# Side-chain swaps in a minibinder against a Leptolyngbya boryana protein

The target is the uncharacterized 14.6 kDa protein in the sodA1 3' region of Leptolyngbya boryana.

Target sequence: MQTLAQMDILVVDDDPDTRDLLRFMLEDEGAIVTVAPNAKEALSLLERELPKLLVSDVAMPEMDGFELIGRVRELPKGETLPAIALTAYAREEDRQAALRSGFNDYLTKPVDPLELIRLVQQYCLAFPPDA

Starting binder: SEVTIRIEFTGDDPEQLRQAVEWILVIAEFLGLEVKVTVKGDEVKITIEGLSPRMARTIRAWVRIIARYLGLKVEVKIENGKVEIRVEE

Structure prediction before any mutation:
């Protein structure tokens, strides 16, 4: 059963293995996944068309995920775009920093597929689909 | 066409080898797969059979991420089919 059918999701991570993994897990659930290797490319894509959900690494060179989400929140309709942070840790202060920066939630790396799918479903779907 | 993935983690720290096994078991449970795990000294060997080629490449990407995060050396081999023992008369 594809629980994310036709949901447009943008994944931003500078690690190509992480991009491939996240794409696989989300596409296996039916999502339409676009990937970006850095925040600047992500912003270029976002300025053209907003996805249903943004999933972004925090620790990226040049422009990190905190700066990225700040810029996203200034875009037209970007203030309400659901966004999930990917973070290497994991302390409560790191979690709170992600939420204060403008992300709606977070996942720790390495990403647990069940947690990814559950959280993405929560933010992509206003209500659970009827069975 | 089914393929088999064989994974070998090597490292000096038994705790990080144990964590690698735990993540493989998370992946296996998520994908509904049975895995064979052999632990000996500073090596962990994992075999997963019955995969599509796409799924095997995805698991390879995952194990590379795990190895990098945990500071382990990893080797991955993807091969066609299951290992079969044929008894001939």
């Amino acid at each position: 059963m594809q629980t994310l059918a036709q949901m447009d999701i943008l994944v931003v991570d500078d690690d190509p293995d992480t991009r491939d993994l996240l794409r696989f897990m989300l596409e296996d659930e039916g999502a339409i996944v676009t990937v970006a290797p850095n925040a600047k490319e992500a912003l270029s894509l976002l300025e053209r068309e907003l996805p249903k959900l943004l999933v972004s690494d925090v620790a990226m060179p040049e422009m990190d995920g905190f700066e990225l989400i700040g810029r996203v929140r200034e875009l037209p309709k970007g203030e309400t775009l659901p966004a999930i942070a990917l973070t290497a840790y994991a302390r409560e202060e790191d979690r709170q920093a992600a939420l204060r920066s403008g992300f709606n939630d977070y996942l720790t790396k390495p990403v647990d597929p069940l947690e990814l799918i559950r959280l993405v479903q929560q933010y992509c779907l206003a209500f659970p689909p009827d069975a | 066409s089914e393929v088999t993935i064989r994974i070998e983690f090597t490292g000096d720290d038994p705790e990080q080898l144990r964590q690698a096994v735990e993540w493989i078991l998370v992946i296996a449970e998520f994908l509904g797969l049975e895995v064979k795990v052999t632990v000996k000294g500073d090596e962990v060997k994992i075999t997963i059979e019955g995969l599509s080629p796409r799924m095997a490449r995805t698991i390879r990407a995952w194990v590379r991420i795990i190895a990098r995060y945990l500071g382990l050396k990893v080797e991955v081999k993807i091969e066609n089919g299951k290992v079969e023992i044929r008894v001939e008369e």

All structures and outcomes here are computed predictions, and none comes from a measurement.

## Positions on the binder's two helices

The first variant carries Ala61His, in the binder's second helix. The starting design has no reliably predicted pose, so Ala61 has no contacts to assign. The variant ranks worse, and the start remains the running best. The pose is still uncertain with histidine, leaving no structural explanation.

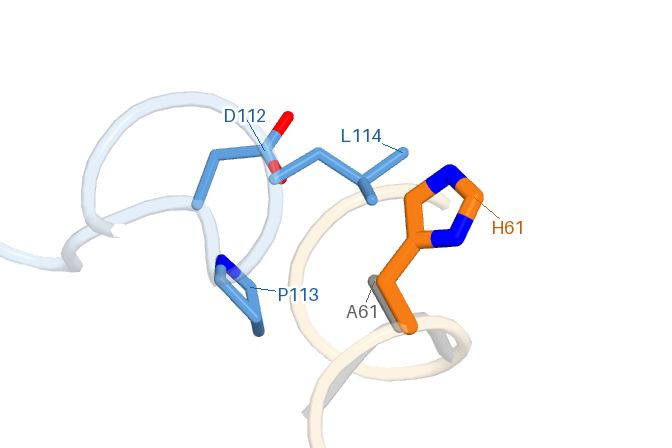
Ala61His near target Asp112, Pro113 and Leu114, with the old binder overlaid on the new pose, the old side chain gray, the new one orange and target residues blue. Each close-up shows one of several predicted models, with close polar atoms joined by dashes; the text follows the consensus of the predictions, so the two can differ.

Val26Asn puts a small polar amide in the first helix, replacing a valine whose partners are likewise unknown. This variant also ranks worse than the start. The binder still finds no dependable placement, so contacts cannot say why.

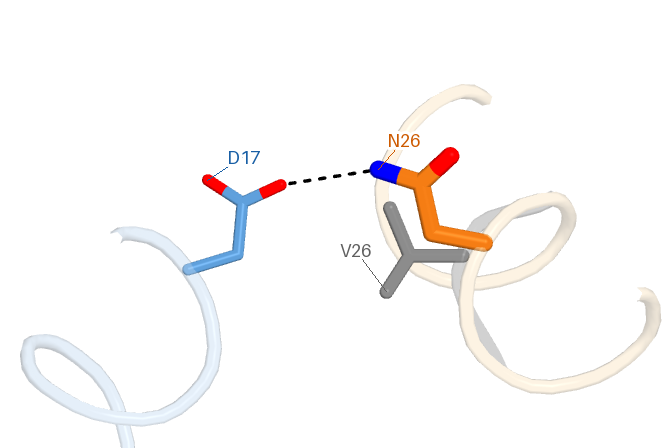
Val26Asn near target Asp17, with the old binder superimposed on the new pose.

Val26Arg replaces the same valine with a long, positively charged side chain. It ranks better and becomes the running best. The binder now has a credible pose, in which Arg26 forms a salt bridge with target Asp112. This pairing probably helps locate the helix, something neither valine nor the short, neutral asparagine can offer.

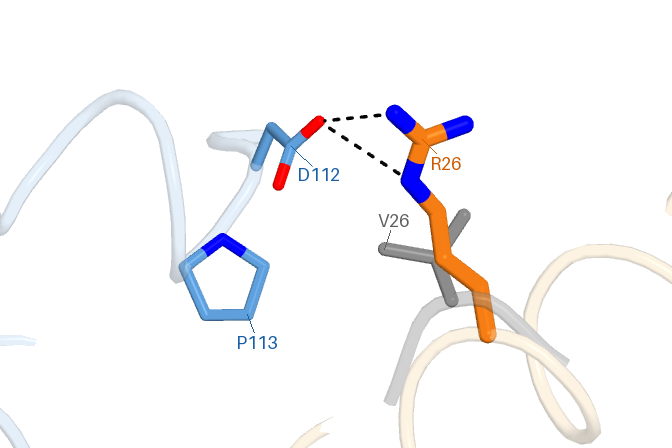
Val26Arg with target Asp112 and Pro113.

## The end of the first helix

With Arg26 in place, Leu31Phe enlarges a binder residue that only grazes target Phe24. The ranking hardly moves, and leucine stays. Phe31 rests against Phe24, and binder Trp62, Ile65 and Ile66 reach target Pro110. However, the Arg26 salt bridge is lost, as is the contact between binder Phe30 and target Met25, so gains and losses may cancel.

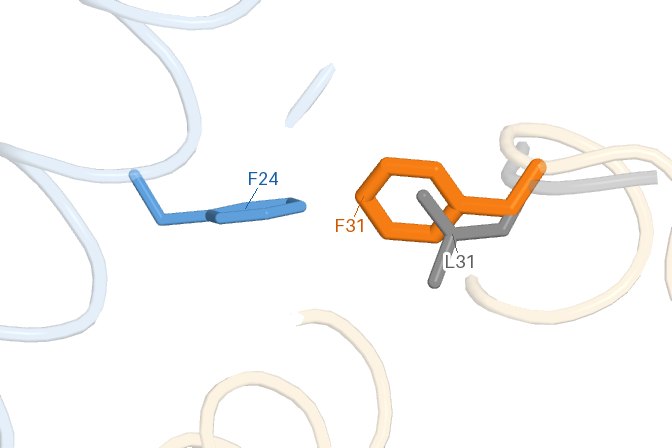
Leu31Phe beside target Phe24.

Phe30Trp enlarges the binder ring that lies against target Met25, Pro113 and Leu114. The result ranks worse than the running best. No trustworthy pose remains, which suggests that the indole is too bulky for this hydrophobic patch.

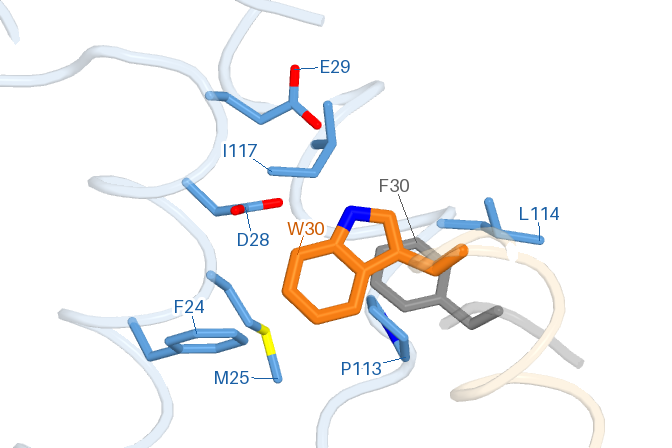
Phe30Trp among target residues including Met25, Pro113, Leu114 and Ile117.

Phe30Asn trades that same ring, with its nonpolar contacts, for a small amide. It too ranks worse. The pose again becomes uncertain, plausibly because asparagine is too short and polar to cover the patch.

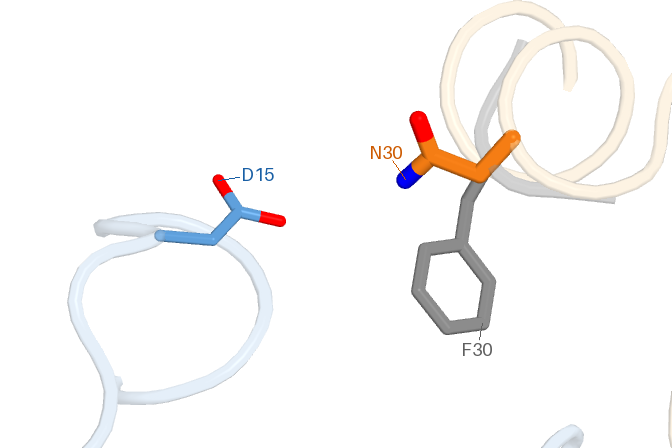
Phe30Asn near target Asp15, with the old binder overlaid on the new pose.

Phe30Tyr adds a hydroxyl to the ring that meets target Met25, Pro113 and Leu114. This swap ranks better and joins Arg26 in the running best. Tyr30 keeps only Leu114 of those partners, while binder Ile66 picks up target Pro110. The contacts do not clearly explain the gain. Tyrosine may preserve a suitable ring size, unlike tryptophan or asparagine, while offering a polar tip to the patch's acidic rim.

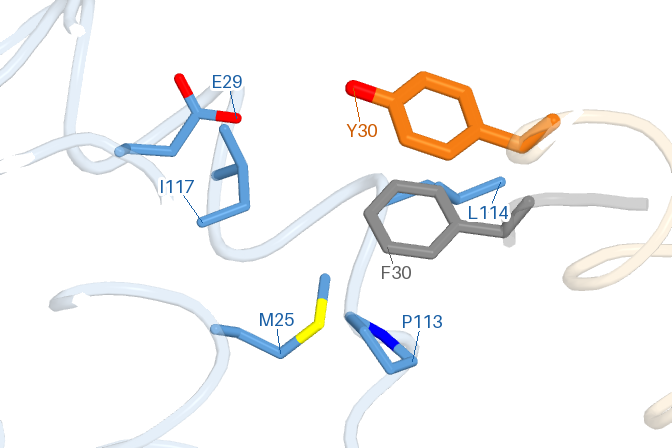
Phe30Tyr with target Met25, Glu29, Pro113, Leu114 and Ile117.

## The middle of the second helix

Trp62Val shrinks a binder side chain that spans target Leu21, Val111 and Pro113. The variant ranks worse, so tryptophan stays. Val62 reaches only Leu21, and binder Ile65 and Ile66 lose their contacts with target Leu21 and Pro110, respectively. Binder Trp23 takes over Val111 and Pro113, but apparently cannot replace a broad ring that bridges the target's helix and loop.

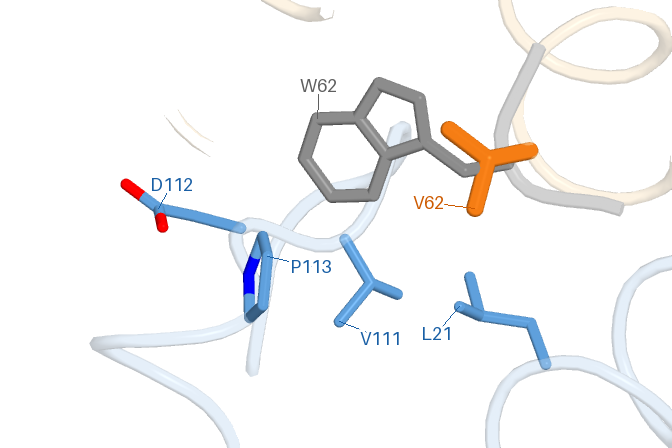
Trp62Val with target Leu21, Val111, Asp112 and Pro113.

Arg57Leu removes the charge from a binder residue with no consistent target partner. It ranks about level with the running best and is not kept. Leu57 finds no partner either, which may explain the indifference. Elsewhere, among other shifts, binder Tyr30 gives up target Leu114 for hydrogen bonds to target Asp28 and the Met25 backbone, without net benefit.

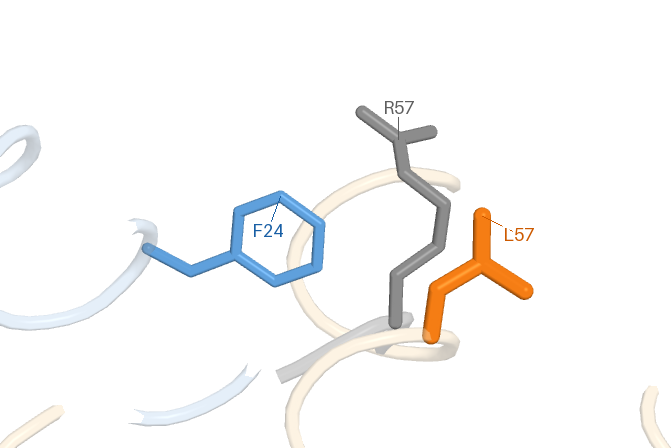
Arg57Leu near target Phe24.

Thr58Phe places a large ring where the binder's threonine touches target Leu21 and Phe24. The design ranks worse. Phe58 keeps both partners and adds target Met25 and Pro113, but binder Ala61 leaves target Asp17, and binder Arg54 moves its salt bridge from target Glu27 to Asp28. The ring may act as a wedge, touching more of the target while disturbing the fit around it.

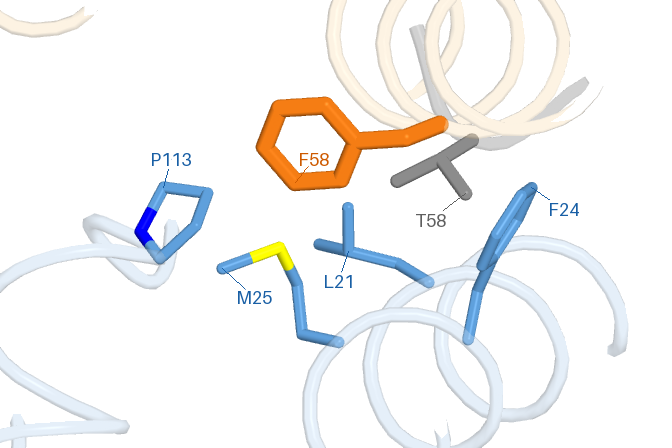
Thr58Phe with target Leu21, Phe24, Met25 and Pro113.

Thr58Ala leaves just a methyl group where that threonine meets target Leu21 and Phe24. This variant ranks far better and takes over as the running best. Ala58 touches only Phe24, but binder Ile27 now meets target Met25, and binder Tyr30 reaches target Ile117. Binder Trp23, Ile65 and Ile66 give up some packing. A small residue probably lets the first helix settle closer, which also fits the setback with phenylalanine.

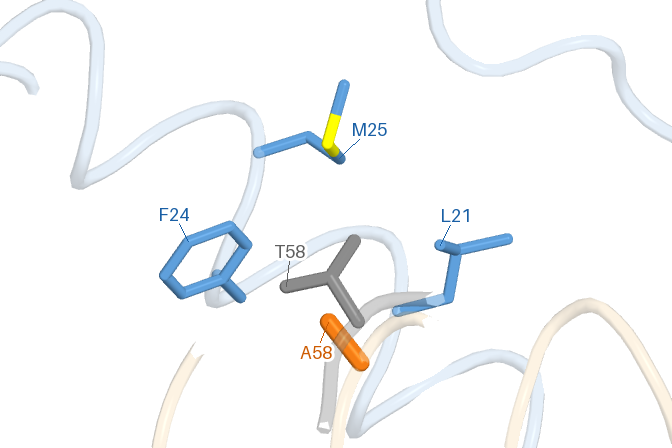
Thr58Ala with target Leu21, Phe24 and Met25.

## The edges of the interface

On the design carrying Arg26, Tyr30 and Ala58, Tyr69Val removes a second-helix ring that leans on target Pro110. The ranking is essentially unchanged, and tyrosine is retained. Val69 still touches Pro110, and binder Tyr30 gains packing against target Glu29. A smaller nonpolar group seems sufficient beside this proline.

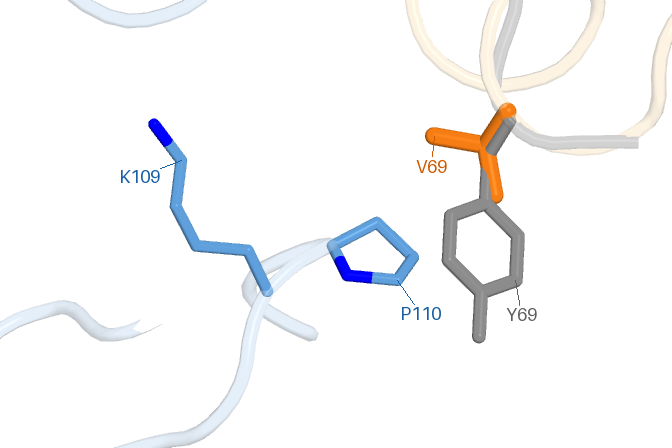
Tyr69Val beside target Lys109 and Pro110.

Arg54Pro alters the start of the second helix, where arginine lies against target Phe24 and forms a salt bridge with target Glu27. The variant ranks about the same and is set aside. Pro54 keeps the Phe24 contact without the bridge, and binder Arg57 loses its own bridge to target Asp20. New packing of binder Tyr30 on target Glu29 and binder Leu31 on target Met25 may compensate, and proline is often tolerated in a helix's first turn.

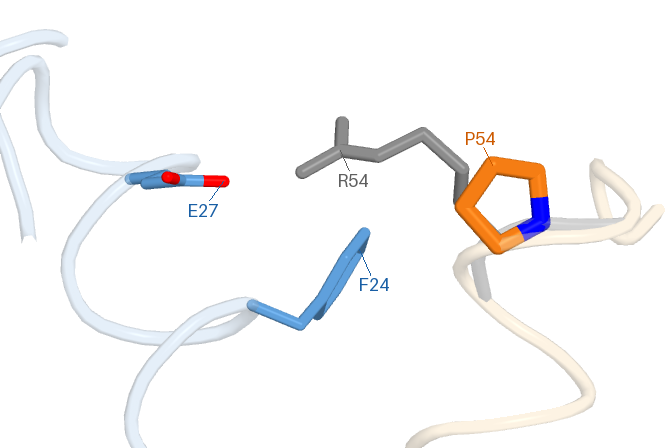
Arg54Pro with target Phe24 and Glu27.

Leu31Tyr changes a first-helix leucine that by now sits against target Phe24. It ranks on a par with the running best, which stays as it is. Tyr31 touches both Phe24 and Met25, but binder Tyr30, Arg57 and Ile65 lose contacts with target Ile117, Asp20 and Thr18, respectively. As with phenylalanine here, a ring appears to gain local contact at a cost elsewhere.

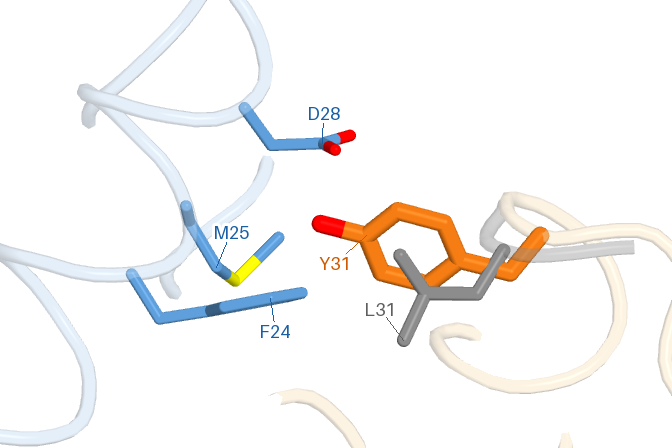
Leu31Tyr with target Phe24, Met25 and Asp28.

## The interface as a whole

The best design overall combines Val26Arg, Phe30Tyr and Thr58Ala. It ranks far better than the start and has a confidently predicted interface.

Final binder: SEVTIRIEFTGDDPEQLRQAVEWILRIAEYLGLEVKVTVKGDEVKITIEGLSPRMARAIRAWVRIIARYLGLKVEVKIENGKVEIRVEE

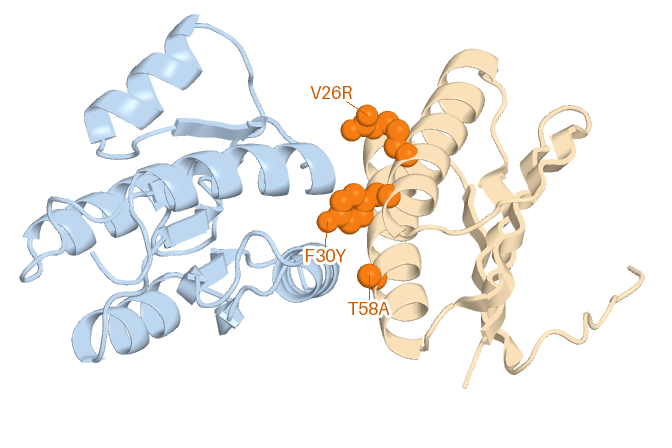
The final complex, with the target pale blue, the binder pale orange and the side chains from Val26Arg, Phe30Tyr and Thr58Ala as orange spheres.

The predictions favor a binder that fits closely over the target's hydrophobic Leu21, Phe24 and Met25 and the stretch from Pro110 to Ile117. On the binder, that means a broad tryptophan at 62, a small alanine at 58 and a tyrosine at 30. In the final model, this tyrosine covers target Met25, Leu114 and Ile117 and hydrogen bonds to Glu29.

Around that core, the models pair positive side chains with the target's acids. Binder Arg26, facing target Asp112, has the clearest support. Binder Arg64 and Arg68 both pair with target Asp17, and Arg68 also with Asp15, though no variant tests them. Binder positions 31, 54, 57 and 69 tolerate the swaps tried.

The predictions disfavor bulk at 58, a small replacement such as valine at 62, and either an oversized ring or a short polar group at 30. Asparagine at 26 and histidine at 61 also fare poorly, though only the uncertainly placed starting design tests them.